User: A methionine, flexible and oily, sits amid the helices of this site on S100-B from Percomorphaceae. How do changes to a 63-residue minibinder affect its fit there?

Target: MTMTDLETSMATIIAVFRKYSEREGDKHKLKKSELKDLLNDELPDLMGHVKDQSTLDGLMESLDTDGDAECDFQEFMTFVSMVTVCCHDFFEHEDE

Starting binder: SKAMEIITTMVKKEIAFYEEVRKIARRGRKEGKSADDVIKELAKLYKSHLKTQRKLTKELEAQ

This is the structural model for those sequences.
């Protein structure tokens, strides 16, 4: 094994994105249904904290601005980064 | 060049986006907000950020 935990984590993120983006249509982008499946299947703990349906609907609406919007990998990474930063600061407090 | 101006704007807005993410998280913790409330704020911020970045990307591609 030649990869560090961080490298493995990054490779896993890429693989997860591809797993869902390659289902239909543009195989390099996530449509709304694919992103919904990804969130529910790969982030169940996060989604389990979302108890208000309007919150979940709002999150999905943020990605479907005109019904044809698709989430590319860079936008997905922005989402992952946003959640990670939020979790870091919300649950682990630092003085910076 | 126009392309460099667009790229500079995209970078500045990306930095500002993460600054706001951190503010939302810290304020939520400090005020005891629920996960639902924090996620609603993040969803709103993320939607606005994507819309702006998609617009700037289209402008860049037109160069």
């Amino acid at each position: 094994m030649t990869m560090t935990d961080l490298e493995t984590s990054m490779a896993t993120i890429i693989a997860v994105f591809r797993k869902y983006s390659e289902r239909e249509g543009d195989k390099h982008k996530l449509k709304k249904s694919e992103l919904k499946d990804l969130l529910n299947d790969e982030l169940p703990d996060l989604m389990g904290h979302v108890k208000d349906q309007s919150t979940l609907d709002g999150l999905m609406e943020s990605l479907d601005t005109d019904g044809d919007a698709e989430c590319d990998f860079q936008e997905f990474m922005t989402f992952v980064s946003m959640v990670t930063v939020c979790c870091h600061d919300f649950f682990e407090h630092e003085d910076e | 060049s126009k392309a460099m101006e667009i790229i500079t704007t995209m970078v500045k807005k990306e930095i500002a986006f993460y600054e706001e993410v951190r503010k939302i998280a810290r304020r939520g913790r400090k005020e005891g907000k629920s996960a639902d409330d924090v996620i609603k704020e993040l969803a709103k911020l993320y939607k606005s950020h994507l819309k702006t970045q998609r617009k700037l990307t289209k402008e860049l591609e037109a160069q």

Reply: The structures are computed rather than measured, so every binding effect is a prediction. Each trial alters the working design, the best binder so far, and only improvements carry forward.

User: How does leucine in place of Tyr46, with histidine in place of Lys47, affect recognition of the target?

Reply: Predicted recognition improves greatly, and both changes carry forward. On the binder's second helix, Leu46 keeps the target's Leu63, Phe79 and Met82 but loses Thr78 and a hydrogen bond to Glu75's backbone. His47 adds a hydrogen bond to target Ser62's backbone. That may help, though this trial cannot separate the two changes.

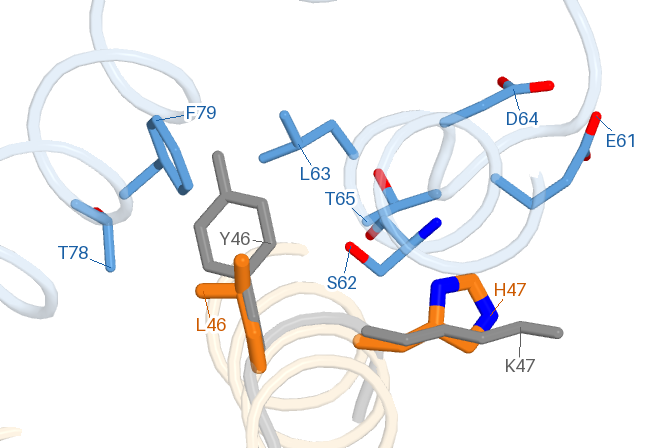
Leucine in place of Tyr46 and histidine in place of Lys47, old side chains gray and new orange, with target Ser62, Leu63 and Phe79 in blue. Each close-up shows one of several predicted models, with close polar atoms joined by dashes; some don't hold up in repeat predictions, and the text doesn't count them.

User: Does leucine in place of Tyr18 leave binding better or worse?

Reply: Neither; modelled binding is about equal, so tyrosine stays. On the first helix, leucine still touches target Ser81 and Val85 but cannot hydrogen-bond to the serine.

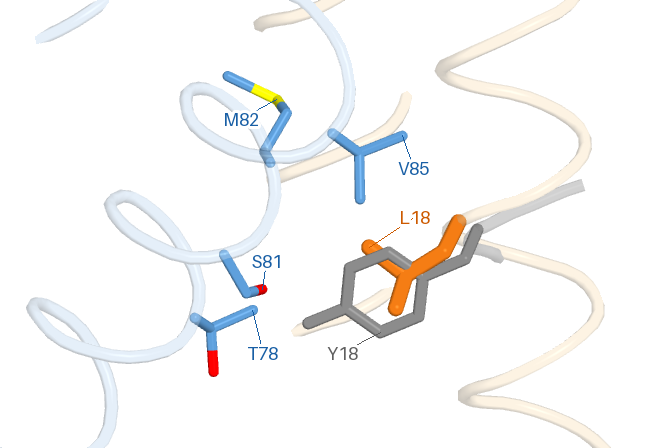
Leucine in place of Tyr18, near target Ser81 and Val85.

User: How is the favorability of binding affected by methionine in place of both Arg29 and Leu50?

Reply: It is predicted to fall steeply. Met29 still meets target Phe90, and Met50 keeps target Leu63, Thr65, Glu75 and Thr78. Binder Arg26 stops packing against target Asp89, but the contacts hardly explain so large a drop.

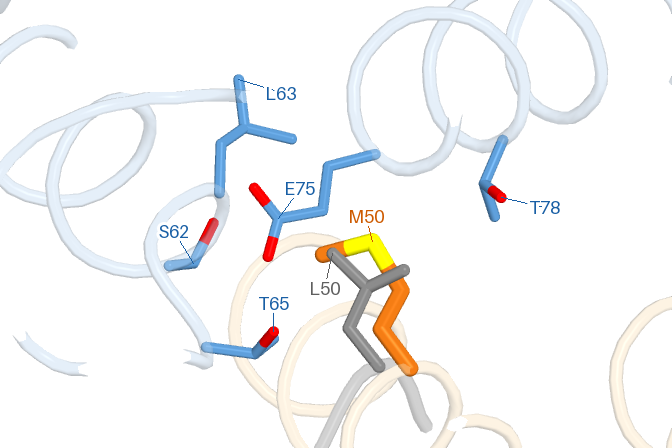
Methionine in place of Leu50, near target Leu63, Thr65 and Glu75.

User: I'm worried arginine in place of Thr57 might wreck binding. Should I be?

Reply: Binding is predicted to worsen, yes. Threonine has no stable partner, whereas arginine forms salt bridges from the second helix to target Asp72 and Glu75 and hydrogen-bonds to Gln74. These attractive contacts leave the loss unexplained.

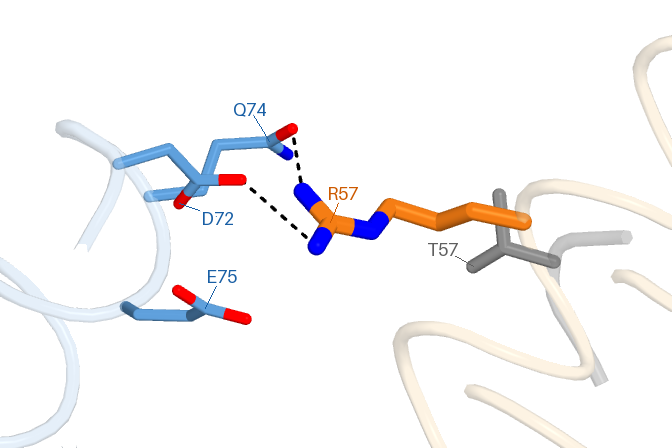
Arginine in place of Thr57, near target Asp72, Gln74 and Glu75.

User: What happens to recognition with histidine in place of Tyr18 and tyrosine in place of Lys40?

Reply: It suffers in the model. His18 preserves the hydrogen bond to target Ser81, but Tyr40 gives up lysine's salt bridge to target Asp52, hydrogen bond to Ser54 and contact with Thr55. Removing a positive charge beside that acidic loop residue plausibly contributes.

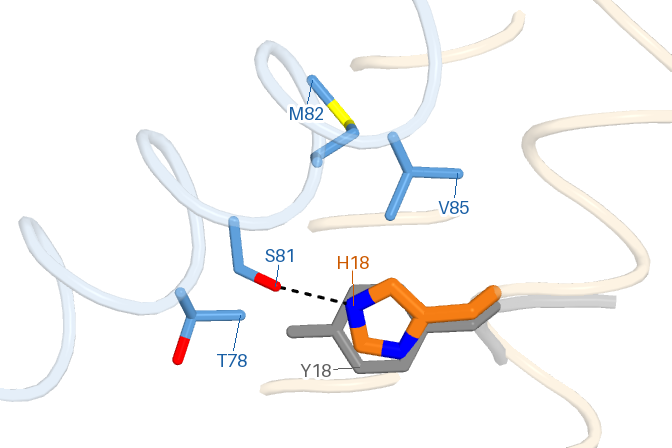
Histidine in place of Tyr18, near target Ser81 and Val85.

User: Tell me whether lysine in place of Ala62 makes binding better or worse.

Reply: Neither; predicted binding is about level, so alanine stays. This position near the binder's end has no lasting target contact with either side chain.

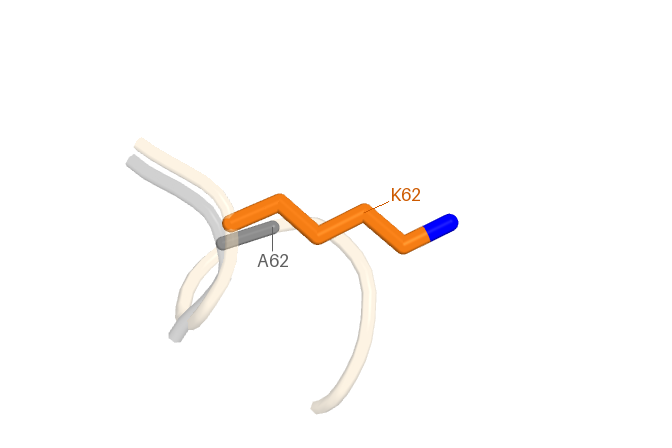
Lysine in place of Ala62, with no target residue close enough to draw.

User: How does favorability respond to lysine in place of Arg26 and tyrosine in place of Ile39?

Reply: Computed favorability goes down. Lys26 stays against target Asp89 but loses the salt bridge, perhaps through shorter reach. Tyr39 trades target Thr55 for Leu46, Val50, Leu59 and Cys86, while binder Lys40 loses its bond to target Ser54. The extra nonpolar contact apparently fails to compensate.

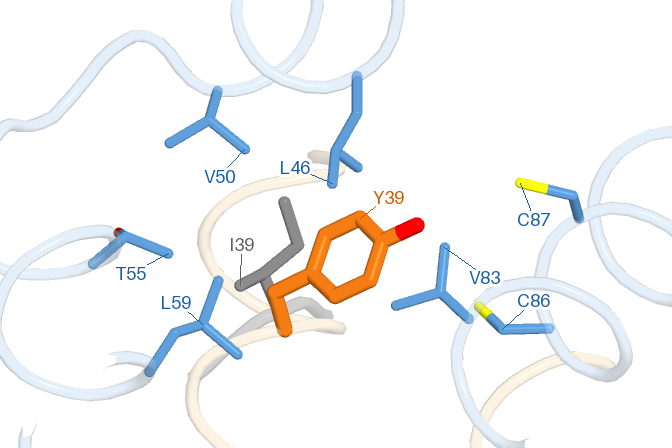
Tyrosine in place of Ile39, near target Leu46, Val50, Leu59 and Cys86.

User: Should I worry about tyrosine in place of Leu46 together with arginine in place of Thr57?

Reply: No, binding is expected to strengthen, and both enter the working design. Tyr46 keeps the hydrophobic contacts and regains target Thr78 and the hydrogen bond to Glu75's backbone. Arg57 pairs with the target's acidic Asp72 and Glu75. Since arginine alone hurts, the gain probably comes from tyrosine or the combination.

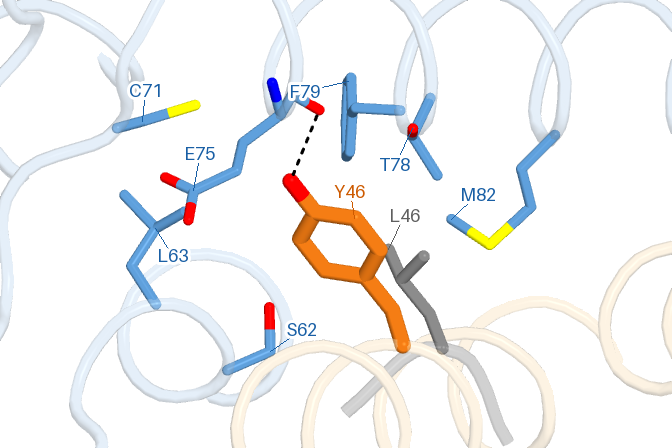
Tyrosine in place of Leu46, near target Glu75, Thr78, Phe79 and Met82.

User: Help me understand how histidine in place of Ala25 affects recognition.

Reply: Predicted recognition suffers badly. Alanine's methyl group on the first helix lies against target Asp89, and with histidine the binder cannot be placed reliably. A ring may simply be too large here.

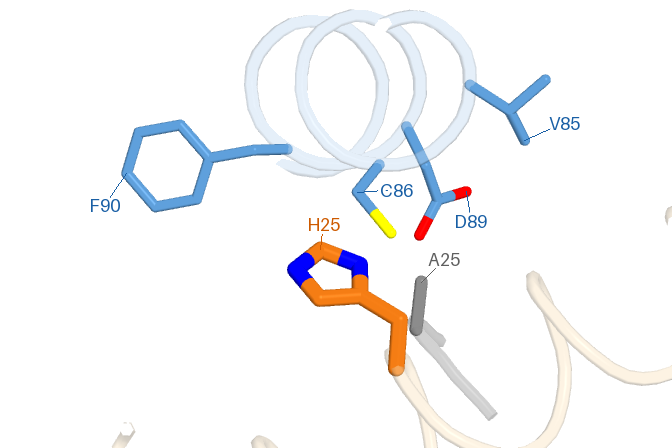
Histidine in place of Ala25, near target Cys86, Asp89 and Phe90.

User: Is binding better or worse with glutamine in place of Tyr18 and phenylalanine in place of Ala25?

Reply: Far worse, by prediction. The original residues touch target Ser81 and Asp89 respectively, while the new contacts are too uncertain to read. A second ring at position 25 fits the crowding idea, though glutamine may share the blame.

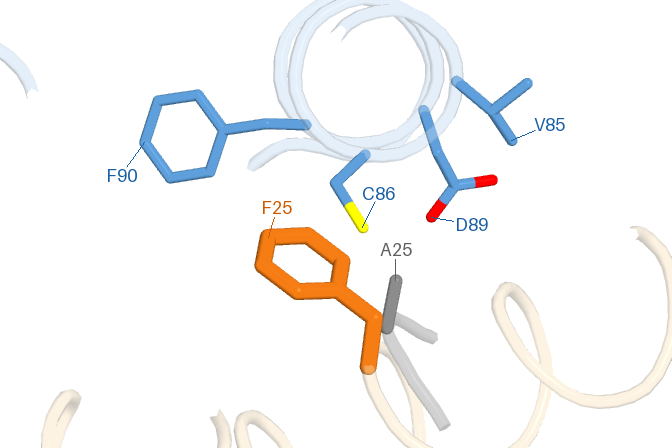
Phenylalanine in place of Ala25, near target Val85, Asp89 and Phe90.

User: What do proline in place of Ala35 and lysine in place of His47 do to favorability?

Reply: It drops sharply in the model. Pro35 keeps target His49 but loses Phe91, and neighboring binder Asp36 loses its packing on the target's Val50 to Asp52 loop. Lys47 loses target Thr65 and the bond to Ser62's backbone. Either proline's rigidity or histidine's removal could be responsible.

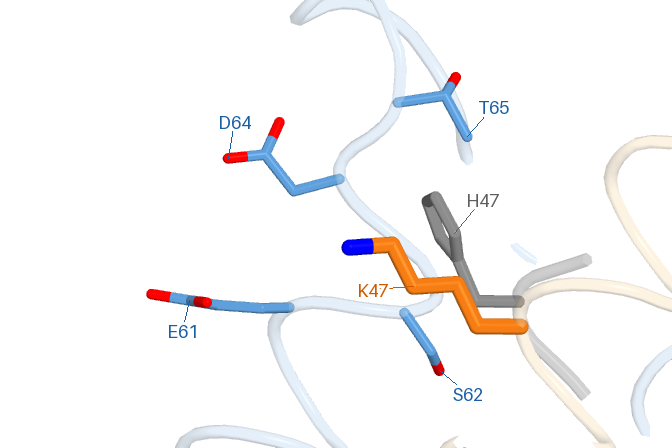
Lysine in place of His47, near target Ser62 and Thr65.

User: I'm worried about phenylalanine in place of Arg29 with arginine in place of Leu50. Should I be?

Reply: Yes, predicted binding is much weaker, with no dependable arrangement of the complex. Arg29 lies against target Phe90 and hydrogen-bonds to His93's backbone, a bond phenylalanine's ring cannot supply. Leu50 touches target Leu63, an oily neighbor that may suit a charge poorly.

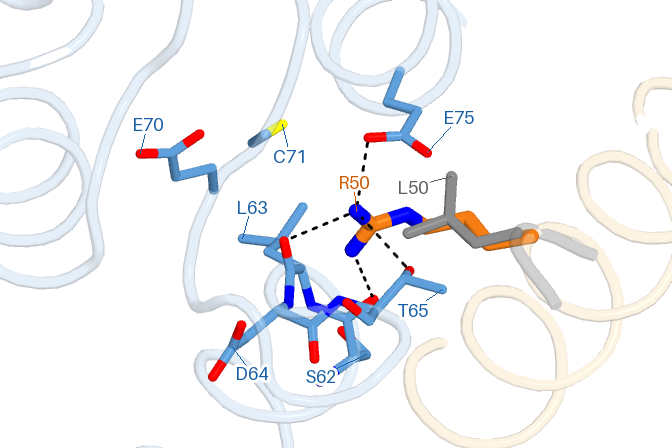
Arginine in place of Leu50, near target Leu63 and Glu75.

User: How does recognition fare with leucine in place of Phe17?

Reply: It is predicted to suffer. From the first helix, phenylalanine spans target Thr78 and Met82, while leucine reaches only the methionine. The broader ring probably covers this patch better.

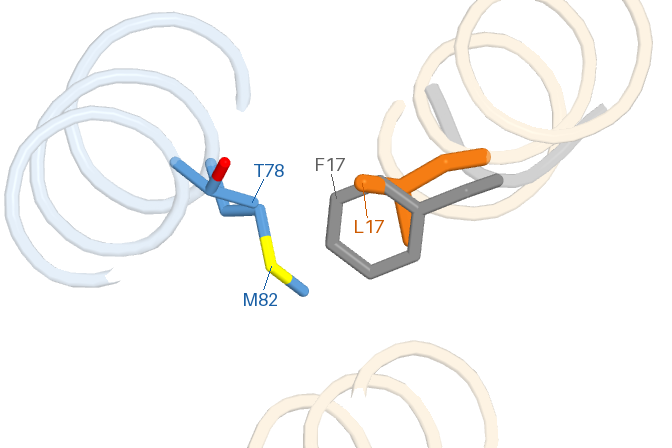
Leucine in place of Phe17, near target Thr78 and Met82.

User: Does leucine in place of both Tyr18 and Tyr46 bind better or worse than the working design?

Reply: Worse, as modelled. Leu18 maintains contact with target Ser81, but Leu46 again forfeits target Thr78 and the bond to Glu75's backbone, while picking up Ser62. Tyrosine's reach and hydroxyl may be missed there.

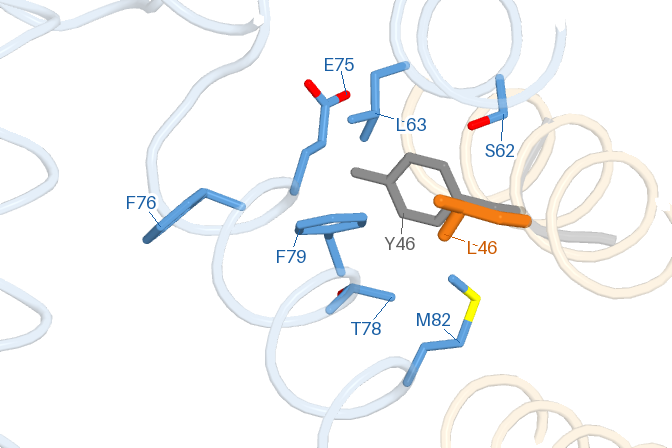
Leucine in place of Tyr46, near target Glu75, Thr78 and Phe79.

User: How is favorability affected by leucine in place of Tyr18 alone, now that the binder carries Tyr46 and Arg57?

Reply: Predicted favorability goes up, and the change is kept. Leucine touches target Ser81 as tyrosine does, and binder Glu14 gains a hydrogen bond to target Thr78. In this background Tyr18 already lacks its bond to the serine, which may be why a previously neutral change helps. This also points to Leu46 as the liability in the preceding trial.

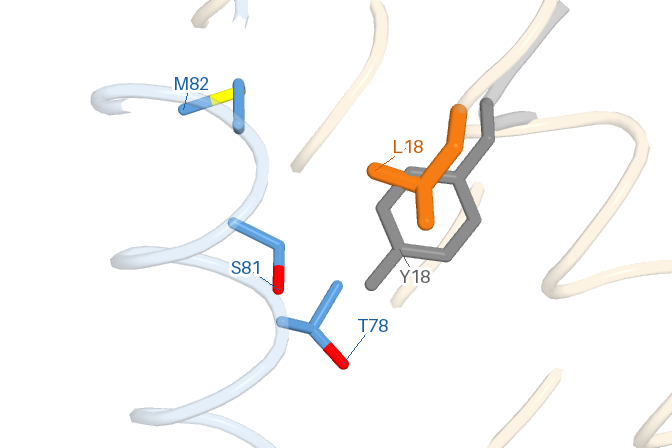
Leucine in place of Tyr18, near target Thr78, Ser81 and Met82.

User: Might lysine in place of Val38 and valine in place of His47 wreck binding?

Reply: Yes, it is expected to weaken greatly. Lys38 loses valine's nonpolar contact with target Phe90. Val47 still touches target Ser62 but loses Thr65 and, lacking polar side-chain atoms, the backbone bonds to Ser62 and Asp64. Either change could matter.

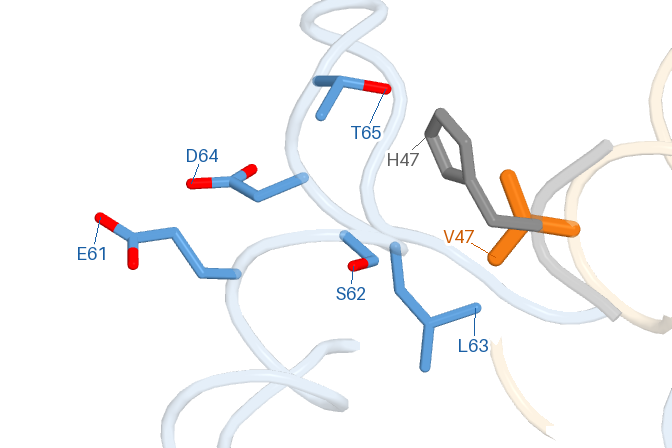
Valine in place of His47, near target Ser62, Asp64 and Thr65.

User: What is the effect on recognition of asparagine in place of Gly28 and tyrosine in place of Leu50?

Reply: Modelled recognition suffers severely, and the binder's position becomes uncertain. Gly28 only grazes target Phe90, and Leu50 rests against target Leu63 and Glu75. Both changes add bulk, so crowding is possible at either spot.

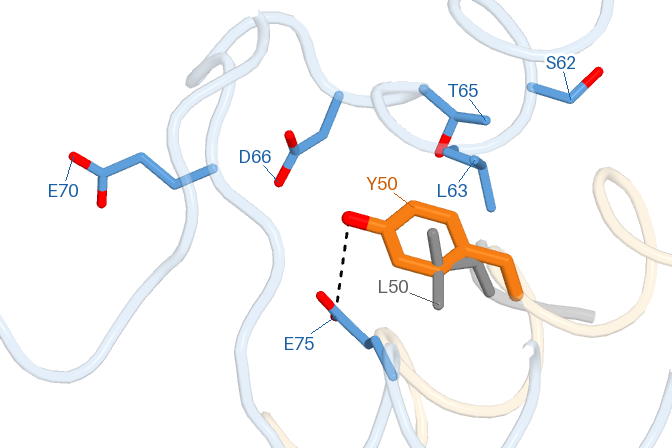
Tyrosine in place of Leu50, near target Leu63, Thr65 and Glu75.

User: Which design ranks highest overall?

Reply: The one with leucine in place of Tyr18, histidine in place of Lys47 and arginine in place of Thr57. It is predicted to bind far better than the start, with a confidently modelled interface.

Its sequence: SKAMEIITTMVKKEIAFLEEVRKIARRGRKEGKSADDVIKELAKLYHSHLKTQRKLRKELEAQ

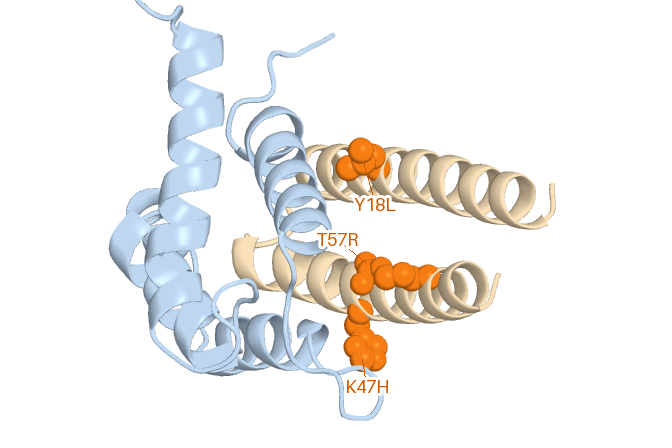
The whole final complex, target pale blue and binder pale orange, with side chains that differ from the start as orange spheres.

User: What does this target want from a binder?

Reply: The predictions favor aromatic cover over target Thr78 and Met82, supplied by binder Phe17 and Tyr46, with the tyrosine also bonding to target Glu75's backbone. Around that core, they favor leucine at binder position 18 in this background and a small residue at 25. Paired changes suggest, less firmly, keeping the binder's Val38, Ile39 and Leu50 aliphatic and His47 able to hydrogen-bond to the target backbone.

At the edges, the favored binder sets Lys40 against target Asp52, Arg29 against target Phe90 and His93, and Arg54 and Arg57 against the acidic patch around target Glu75, although Arg57 shows no benefit alone. The predictions argue against rings at binder position 25, leucine at 17 or 46 and, more tentatively, replacing His47 or Leu50.